Mutating a nanobody against a VOC domain-containing protein

We start with a nanobody of 119 residues, modelled against a VOC domain-containing protein. Structures and outcomes alike are computed, so every change in binding is a prediction rather than a measurement.

Target sequence: MKLNQVTVSVTDYGAAVDFYTRLGLRQIVDAPPRYARFETPSGETFSIHLADEVGSSTTVYFEVEDVDAFVAALDLPLAEAPADQDWLWREARLADPSGNIVCIYHAGDNRRFPPWRIGD

Starting nanobody: QVQLVESGGGLVQAGGSLRLSCAASGSSSRSYIMGWYRQAPGKQRELVAAIGSDGKTQYADSVKGRFTISRDNAKNTVYLQMNSLKPGDTAVYYCNLLVLFGGGNKQYWGQGTQVTVSS

The two are predicted to dock like this:
């Protein structure tokens, strides 16, 4: 089983395409005005769907090697600057033009194997 | 309670200028984005400009070079300087505040202010 595709609702198709392209995703499907799909450099997919309102409190996470360098190079406003978290991840947060939260993070082994991992 | 108070809208001739203000009260989270959106009759609400907690900005292509978003952190106030206005800029302009908190987020919207650009 692989979790390798996420879809978010957006209220402004053109602005959303611009945002995710500036974030570093490559657009691979363009079905305006309602749908676009992107891929990460590692081959995961992410899509947007036009809707009347932004949905839930879901946050989409994109892992990078160096959070500080990555966001310093972005031409996009941050909601939250890079910071180390109590769960041993380094994170920065943005919002897309529709208000969807995007987290740029680095966790290394702590993504799957934190010290408090349940089980053996 | 978070409140957003907008001001500065009105009627202006094409080529003119307006400055919108939006003051946020009731929350002082340091993890936020403030912005301006607009909605013309029969159209979807669209981003006009946003400013992050880091001071970086984003603009819609249709307003880039004409509009400037800025922020006064001491007053929790965002401004939109709108220059070289066109009839196509006519819309209701809404202030938006997006706040991050404990694993979640919340958006707040102002009541909207009418901007009308006559030719």
């Amino acid at each position: 089983m692989k979790l390798n595709q996420v879809t978010v609702s957006v209220t402004d198709y053109g602005a959303a395409v611009d945002f995710y392209t500036r974030l570093g995703l490559r657009q691979i499907v363009d079905a305006p005005p309602r749908y676009a799909r992107f891929e990460t450099p590692s081959g995961e997919t992410f899509s947007i769907h036009l809707a009347d309102e932004v949905g839930s409190s879901t946050t989409v996470y994109f892992e990078v090697e160096d959070v500080d360098a990555f966001v310093a190079a972005l031409d996009l406003p941050l909601a939250e600057a890079p910071a180390d978290q109590d769960w041993l991840w380094r994170e920065a947060r943005l919002a897309d033009p529709s208000g969807n939260i995007v987290c740029i993070y680095h966790a290394g082994d702590n993504r799957r194997f934190p010290p408090w991992r349940i089980g053996d | 309670q978070v409140q957003l108070v907008e001001s500065g809208g009105g009627l202006v001739q094409a080529g003119g200028s307006l400055r919108l203000s939006c003051a946020a009260s009731g929350s002082s989270s340091r993890s936020y984005i403030m912005g301006w959106y607009r909605q013309a009759p029969g159209k979807q609400r669209e981003l006009v400009a946003a400013i992050g907690s880091d001071g970086k900005t984003q603009y819609a292509d249709s307003v880039k070079g004409r509009f400037t978003i800025s922020r006064d952190n001491a007053k929790n106030t965002v401004y939109l300087q709108m220059n070289s206005l066109k009839p196509g800029d006519t819309a209701v302009y809404y202030c938006n505040l997006l706040v991050l908190f404990g694993g979640g987020n919340k958006q707040y919207w102002g009541q909207g202010t009418q901007v009308t650009v006559s030719s």

Numbering runs sequentially along each chain rather than by an antibody scheme. The nanobody's CDR1 and CDR2 loops lie along the target loop from Leu76 to Glu80, where its Tyr32, Ser53 and Asp54 hydrogen-bond to backbone. Its CDR3 rests against the target's Arg93, Ala95 and Ile101, while its framework residues Tyr37 and Leu47 meet target Pro97. Each candidate is compared with the current lead, initially this design.

1. Do Ile33→Leu and Leu100→Lys make the association less stable? Prediction: yes, much less stable. In CDR1, Ile33 sits against the target's Leu78, Ala79 and Ala95. In CDR3, Leu100 touches the target's Ala79, Arg93 and Ile101. With both mutations, no reliable binding position emerges. A lysine beside a positive arginine is a plausible problem, but we cannot separate it from the change of shape at position 33.

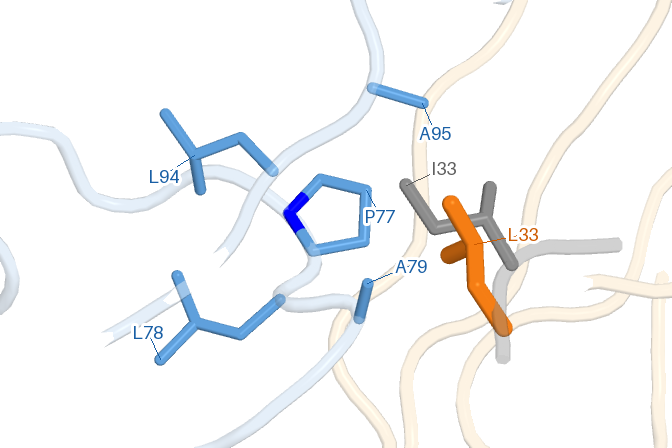
Ile33→Leu near target Leu78, Ala79 and Ala95, with the old side chain gray, the new one orange and target residues blue, as in all close-ups. Each close-up shows one of several predicted models, with close polar atoms joined by dashes; a bond that most other predictions lack is treated as absent in the text.

2. Would Ala50→Phe hurt how this nanobody sticks to the target? Prediction: yes, it should hurt. Ala50, in CDR2, only grazes target Pro77, and with phenylalanine the placement of the nanobody becomes uncertain. A light contact need not mean there is room for a ring.

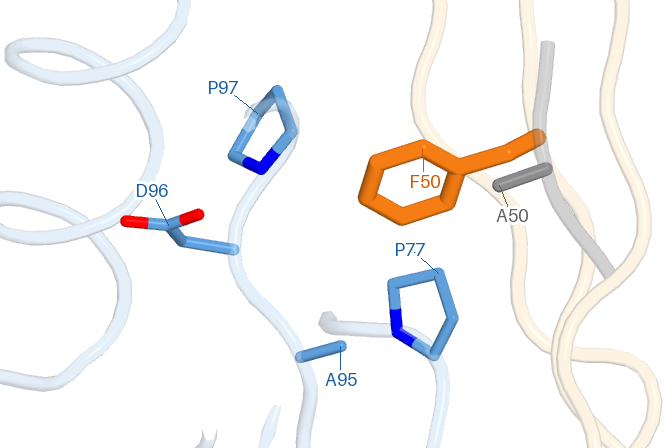
Ala50→Phe near target Pro77, Ala95 and Pro97.

3. How should we rate Leu100→Trp for binding? Prediction: very harmful, most likely. Leucine's fit against the target's Ala79, Arg93 and Ile101 gives way to a complex that cannot be modelled with confidence. Tryptophan can stack against arginine, but here its bulk probably outweighs any such benefit.

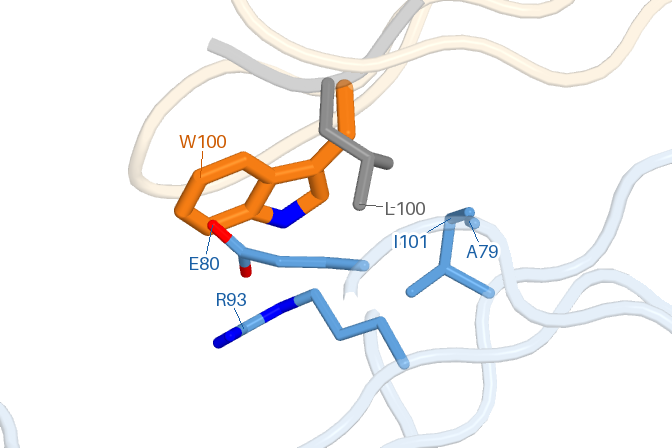
Leu100→Trp near target Ala79, Arg93 and Ile101.

4. Is Ile33→Val harmful or helpful to the complex? Prediction: neither; roughly neutral. Valine, one carbon smaller, still touches target Ala79 but no longer reaches Leu78 or Ala95. Those extra contacts apparently add little in this design, and the current lead keeps isoleucine.

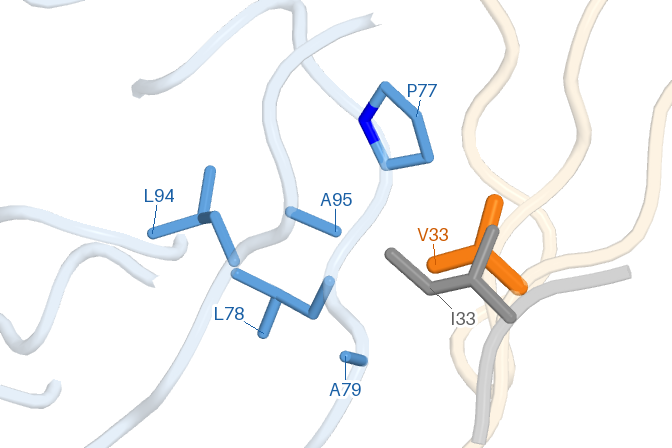
Ile33→Val near target Leu78, Ala79 and Ala95.

5. Does the nanobody bind better with Ser31→Leu and Gln107→Ser? Prediction: no, far worse. Ser31, in CDR1, hydrogen-bonds to target Glu80, and Gln107, in CDR3, to the backbone of target Ser98. The mutant has no dependable placement. Leucine has no hydroxyl to offer and serine has less reach than glutamine, so either could contribute.

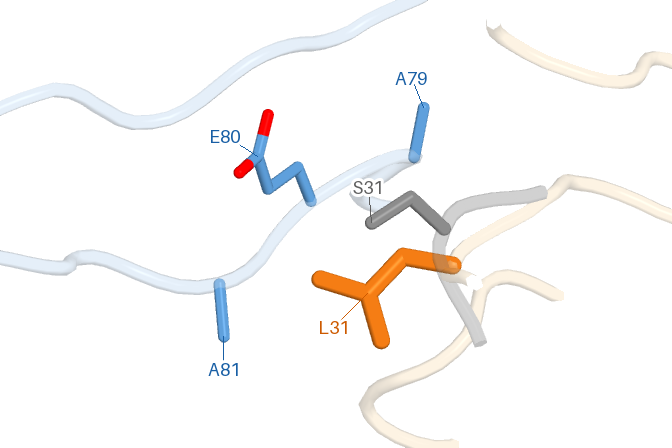
Ser31→Leu near target Ala79, Glu80 and Ala81.

6. Weaker or stronger: the nanobody with Gly52→Leu and Leu100→Phe? Prediction: much weaker. Gly52, in CDR2, just brushes the target's Pro77 and Leu78, while Leu100 rests beside target Arg93. Both mutations add bulk, and no convincing complex results. Crowding is a reasonable guess at either site.

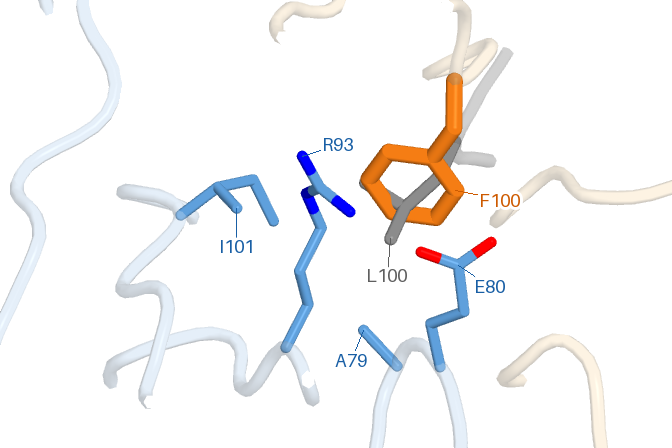
Leu100→Phe near target Ala79, Arg93 and Ile101.

7. Does Asp54→Tyr make the association less stable? Prediction: yes, by a large margin. Asp54, in CDR2, nestles against target Leu78 and hydrogen-bonds to its backbone. With tyrosine, the arrangement is no longer trustworthy. A short polar side chain can approach a backbone closely, which a large ring presumably cannot do here.

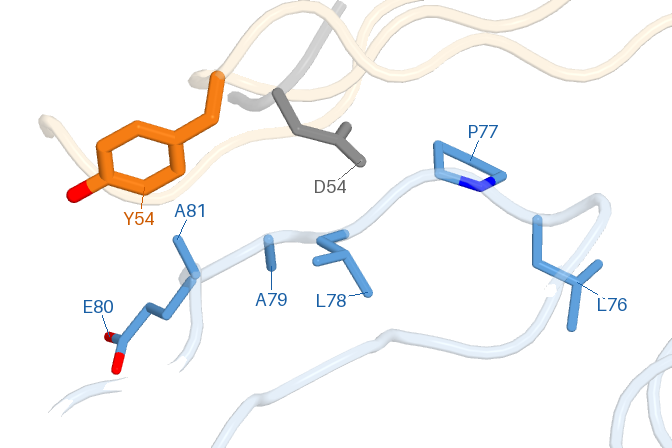
Asp54→Tyr near target Pro77, Leu78 and Ala79.

8. Would Ser31→Gly and Leu100→His hurt binding? Prediction: yes, badly. Glycine removes the hydroxyl facing target Glu80, and histidine puts a polar ring where leucine met the target's Ala79, Arg93 and Ile101. The docking becomes uncertain. Another ring at position 100 is suspect, although this pair does not isolate it.

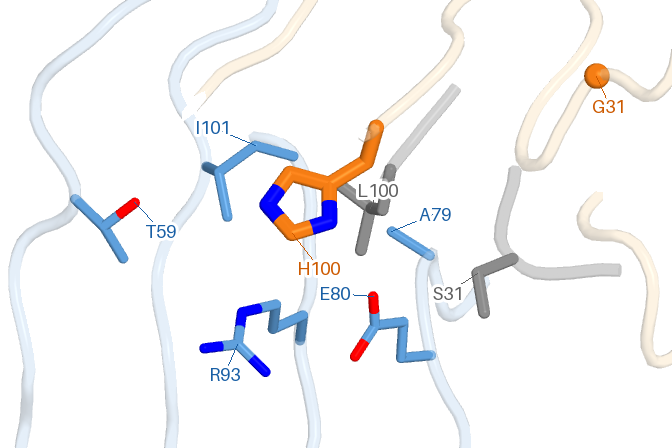
Ser31→Gly and Leu100→His, with target Ala79, Glu80, Arg93 and Ile101.

9. How should we rate Gln58→Asp? Prediction: beneficial, most likely. Gln58, in CDR2, leans on target Pro77. Aspartate keeps that contact and adds a salt bridge to Arg22, on a target helix. The nanobody's Lys64 also ceases to sit near that like-charged arginine, although its Lys56 loses a hydrogen bond to target Ala72. Better charge pairing probably explains the gain, and this candidate becomes the current lead.

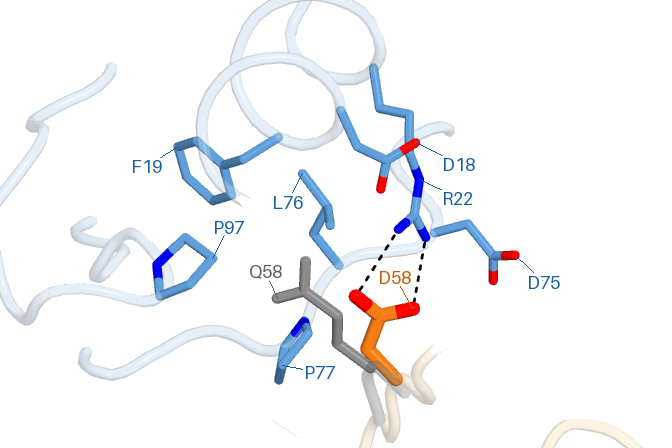
Gln58→Asp near target Asp18, Arg22 and Pro77.

10. Are Ser53→Val and Gln107→Tyr harmful or helpful? Prediction: very harmful. In CDR2, Val53 keeps the backbone-to-backbone bond with target Leu78 but trades serine's side-chain hydrogen bonds for packing along Leu78, Ala79 and Glu80. Tyr107 lies against target Gly99, giving up the bond to Ser98. The nanobody's Lys56 regains its bond to target Ala72, while its Leu98 leaves target Ala95 and Gly99. These mixed changes do not tell us which mutation is responsible, and neither is kept.

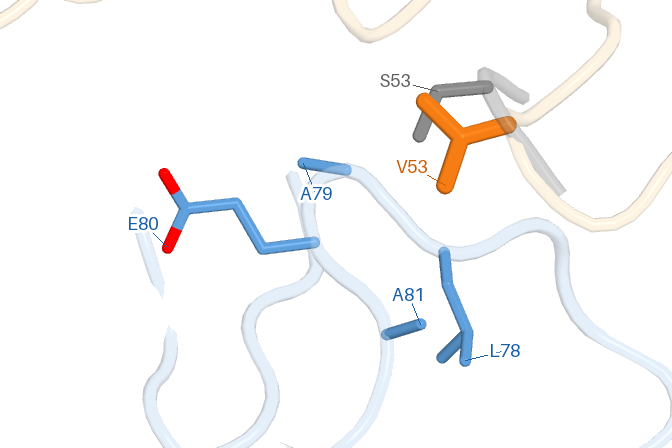
Ser53→Val near target Leu78, Ala79 and Glu80.

11. Does the nanobody bind better with Ile33→Tyr? Prediction: no, far worse. Where isoleucine fitted against the target's Leu78, Ala79 and Ala95, tyrosine leaves no well-defined complex. The ring seems hard to accommodate in the current lead, though we have no new contacts to show why.

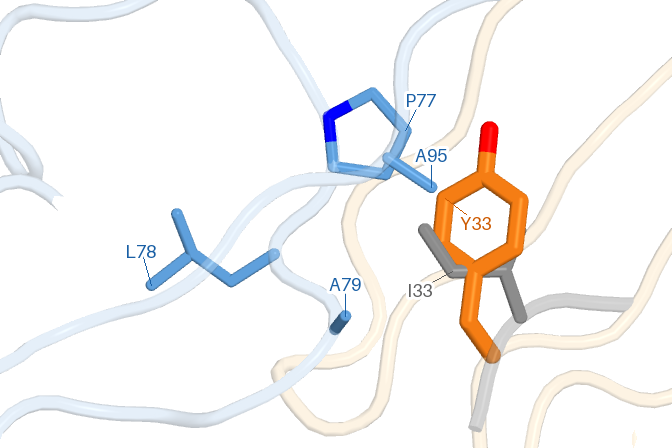
Ile33→Tyr near target Pro77, Leu78, Ala79 and Ala95.

12. Weaker or stronger: the nanobody with Asp54→Asn and Asn105→Tyr? Prediction: much weaker. Asn54 keeps the bond to target Leu78 and adds one to the backbone of Leu76. In CDR3, Tyr105 still touches target Ile101 but loses asparagine's hydrogen bond and packing with target Ser56. The nanobody's Lys56 also lets go of target Val71 and Pro77, and its Leu98 of target Ala95. The losses may outweigh the new bond, but the blame cannot be divided.

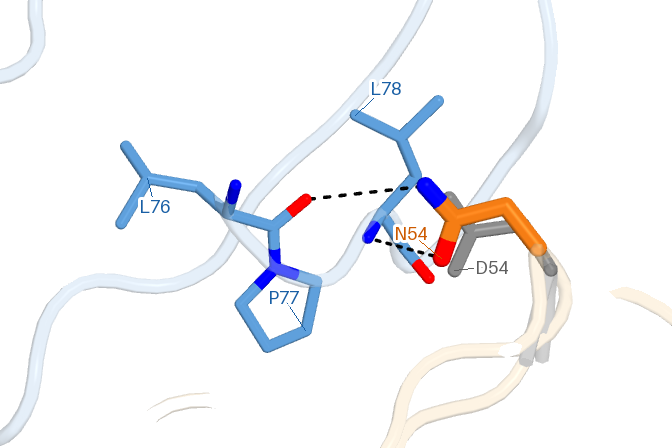
Asp54→Asn near target Leu76, Pro77 and Leu78.

13. Does Asp58→Glu make the association less stable? Prediction: yes, far less stable. Aspartate pairs with target Arg22 while touching Pro77. Glutamate has the same charge and one more carbon, yet yields no credible placement. Length alone is an incomplete explanation, since the similarly long glutamine was accommodated. Exactly where the charge sits may be what matters.

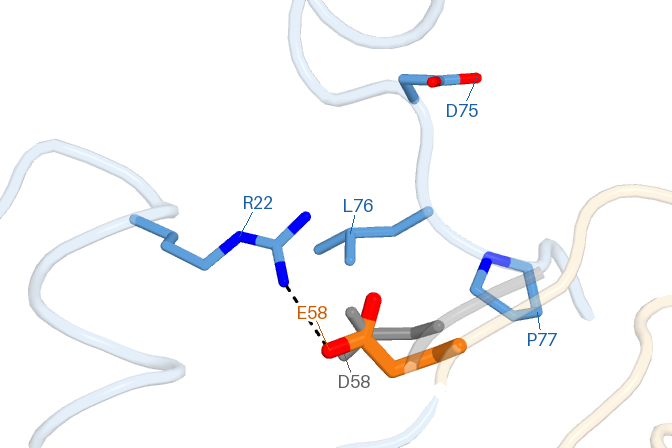
Asp58→Glu near target Arg22 and Pro77.

14. Would Ser53→Val and Leu100→Ile hurt binding? Prediction: no, they should actually help. Val53 again exchanges side-chain hydrogen bonds for packing from target Leu78 to Glu80, keeping its backbone bond. Ile100 stays against the target's Arg93 and Ile101 but leaves Ala79, and the nanobody's Lys56 recovers its bond to target Ala72. Compact, branched side chains may suit these neighboring sites together, although neither mutation is tested alone. Both join Asp58 in the current lead.

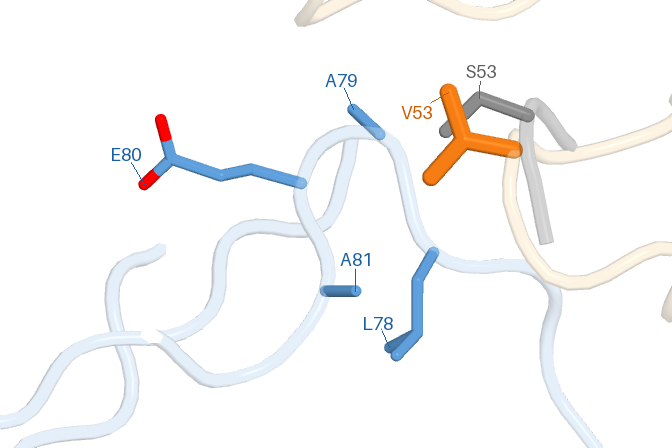
Ser53→Val beside target Leu78, Ala79, Glu80 and Ala81.

15. How should we rate Asp54→Asn with Lys56→Ile? Prediction: harmful, most likely. Lys56, in CDR2, hydrogen-bonds to the backbone of the target's Val71, Ala72 and Leu74, at the end of a helix, where exposed carbonyls welcome a positive charge. Isoleucine can only rest against target Asp75, Leu76 and Pro77. Asn54 adds a bond to target Leu76 and contact with Pro77, and the nanobody's Ile33 picks up target Ala95. Losing lysine's bonds is a plausible cause, but Asn54 has now appeared in two losing pairs and may contribute.

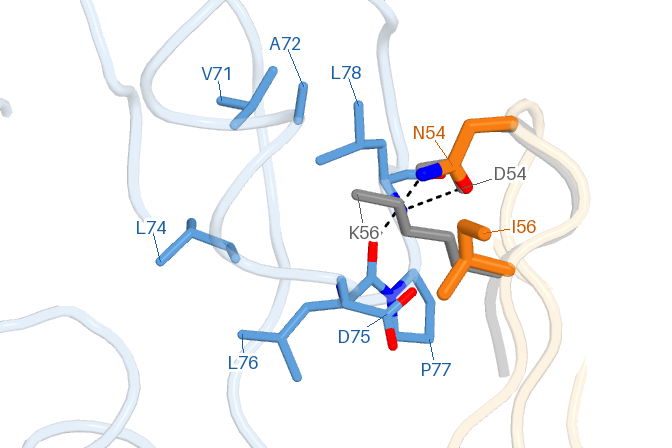
Lys56→Ile and Asp54→Asn near target Val71, Ala72, Leu74, Leu76 and Leu78.

16. Are Ile33→Tyr and Gln107→Tyr harmful or helpful? Prediction: helpful. In the current lead, Ile33 touches target Pro77 and Ala79, and tyrosine extends that reach to Ala95. Tyr107 replaces the bond to target Ser98 with packing and a backbone hydrogen bond at Gly99. The nanobody's Val53 gains target Ala81, while its Ser31 and Tyr32 lose their bonds to target Glu80 and Ala79. Each tyrosine appeared earlier in a much poorer candidate, so their value seems to depend on each other or on the surrounding residues. Both are carried forward.

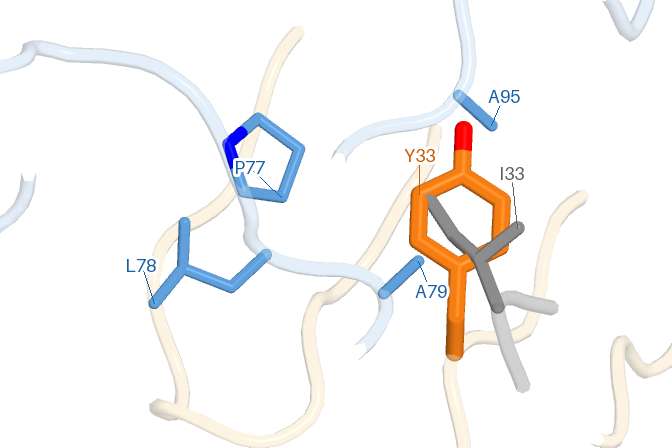
Ile33→Tyr beside target Pro77, Ala79 and Ala95.

17. Does the nanobody bind better with Asp58→Leu? Prediction: no, far worse. Leucine keeps contact with target Pro77 and avoids the repulsion from Asp18, but forfeits the salt bridge to Arg22. The nanobody shifts: CDR1 gains hydrogen bonds to the target loop, while framework Tyr37 and Leu47 lose target Pro97. This suggests the salt bridge helps hold the present orientation, and aspartate stays.

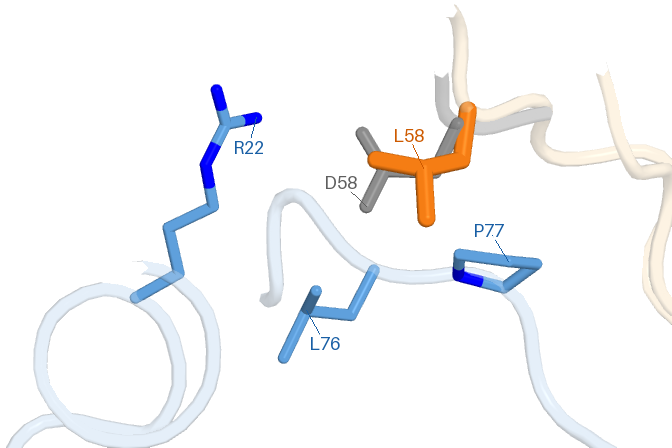
Asp58→Leu near target Arg22, Leu76 and Pro77.

The best design is candidate 16, which carries Ile33→Tyr, Ser53→Val, Gln58→Asp, Leu100→Ile and Gln107→Tyr. Its interface is modelled with confidence, and it is predicted to bind far better than the starting nanobody.

Final nanobody: QVQLVESGGGLVQAGGSLRLSCAASGSSSRSYYMGWYRQAPGKQRELVAAIGVDGKTDYADSVKGRFTISRDNAKNTVYLQMNSLKPGDTAVYYCNLLVIFGGGNKYYWGQGTQVTVSS

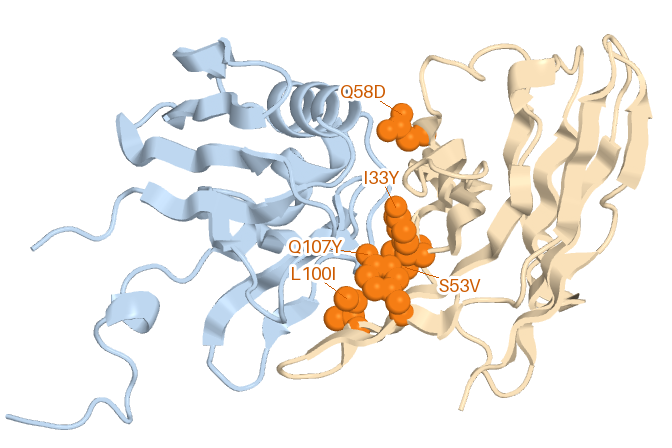
The whole final complex, with the target pale blue, the nanobody pale orange and side chains that differ from the start as orange spheres.

So what does this target want? Most clearly, the predictions favor aspartate at nanobody position 58, facing target Arg22 and Pro77. Along the target stretch from Val71 to Ala81, they favor keeping Asp54 and Lys56 to bond with backbone. They also favor compact hydrophobic side chains at 53 and 100, with valine against the target loop and isoleucine beside target Arg93. On that background, they favor the tyrosine pair at 33 and 107, covering target Ala95 and Gly99. Framework Tyr37 and Leu47, never mutated, complete the interface at target Pro97.

The predictions argue against large rings at nanobody positions 50, 54 and 100, and against glutamate or leucine at 58. They also caution against judging a mutation apart from its neighbors: Val53, Tyr33 and Tyr107 each appear in both a much poorer candidate and the best one.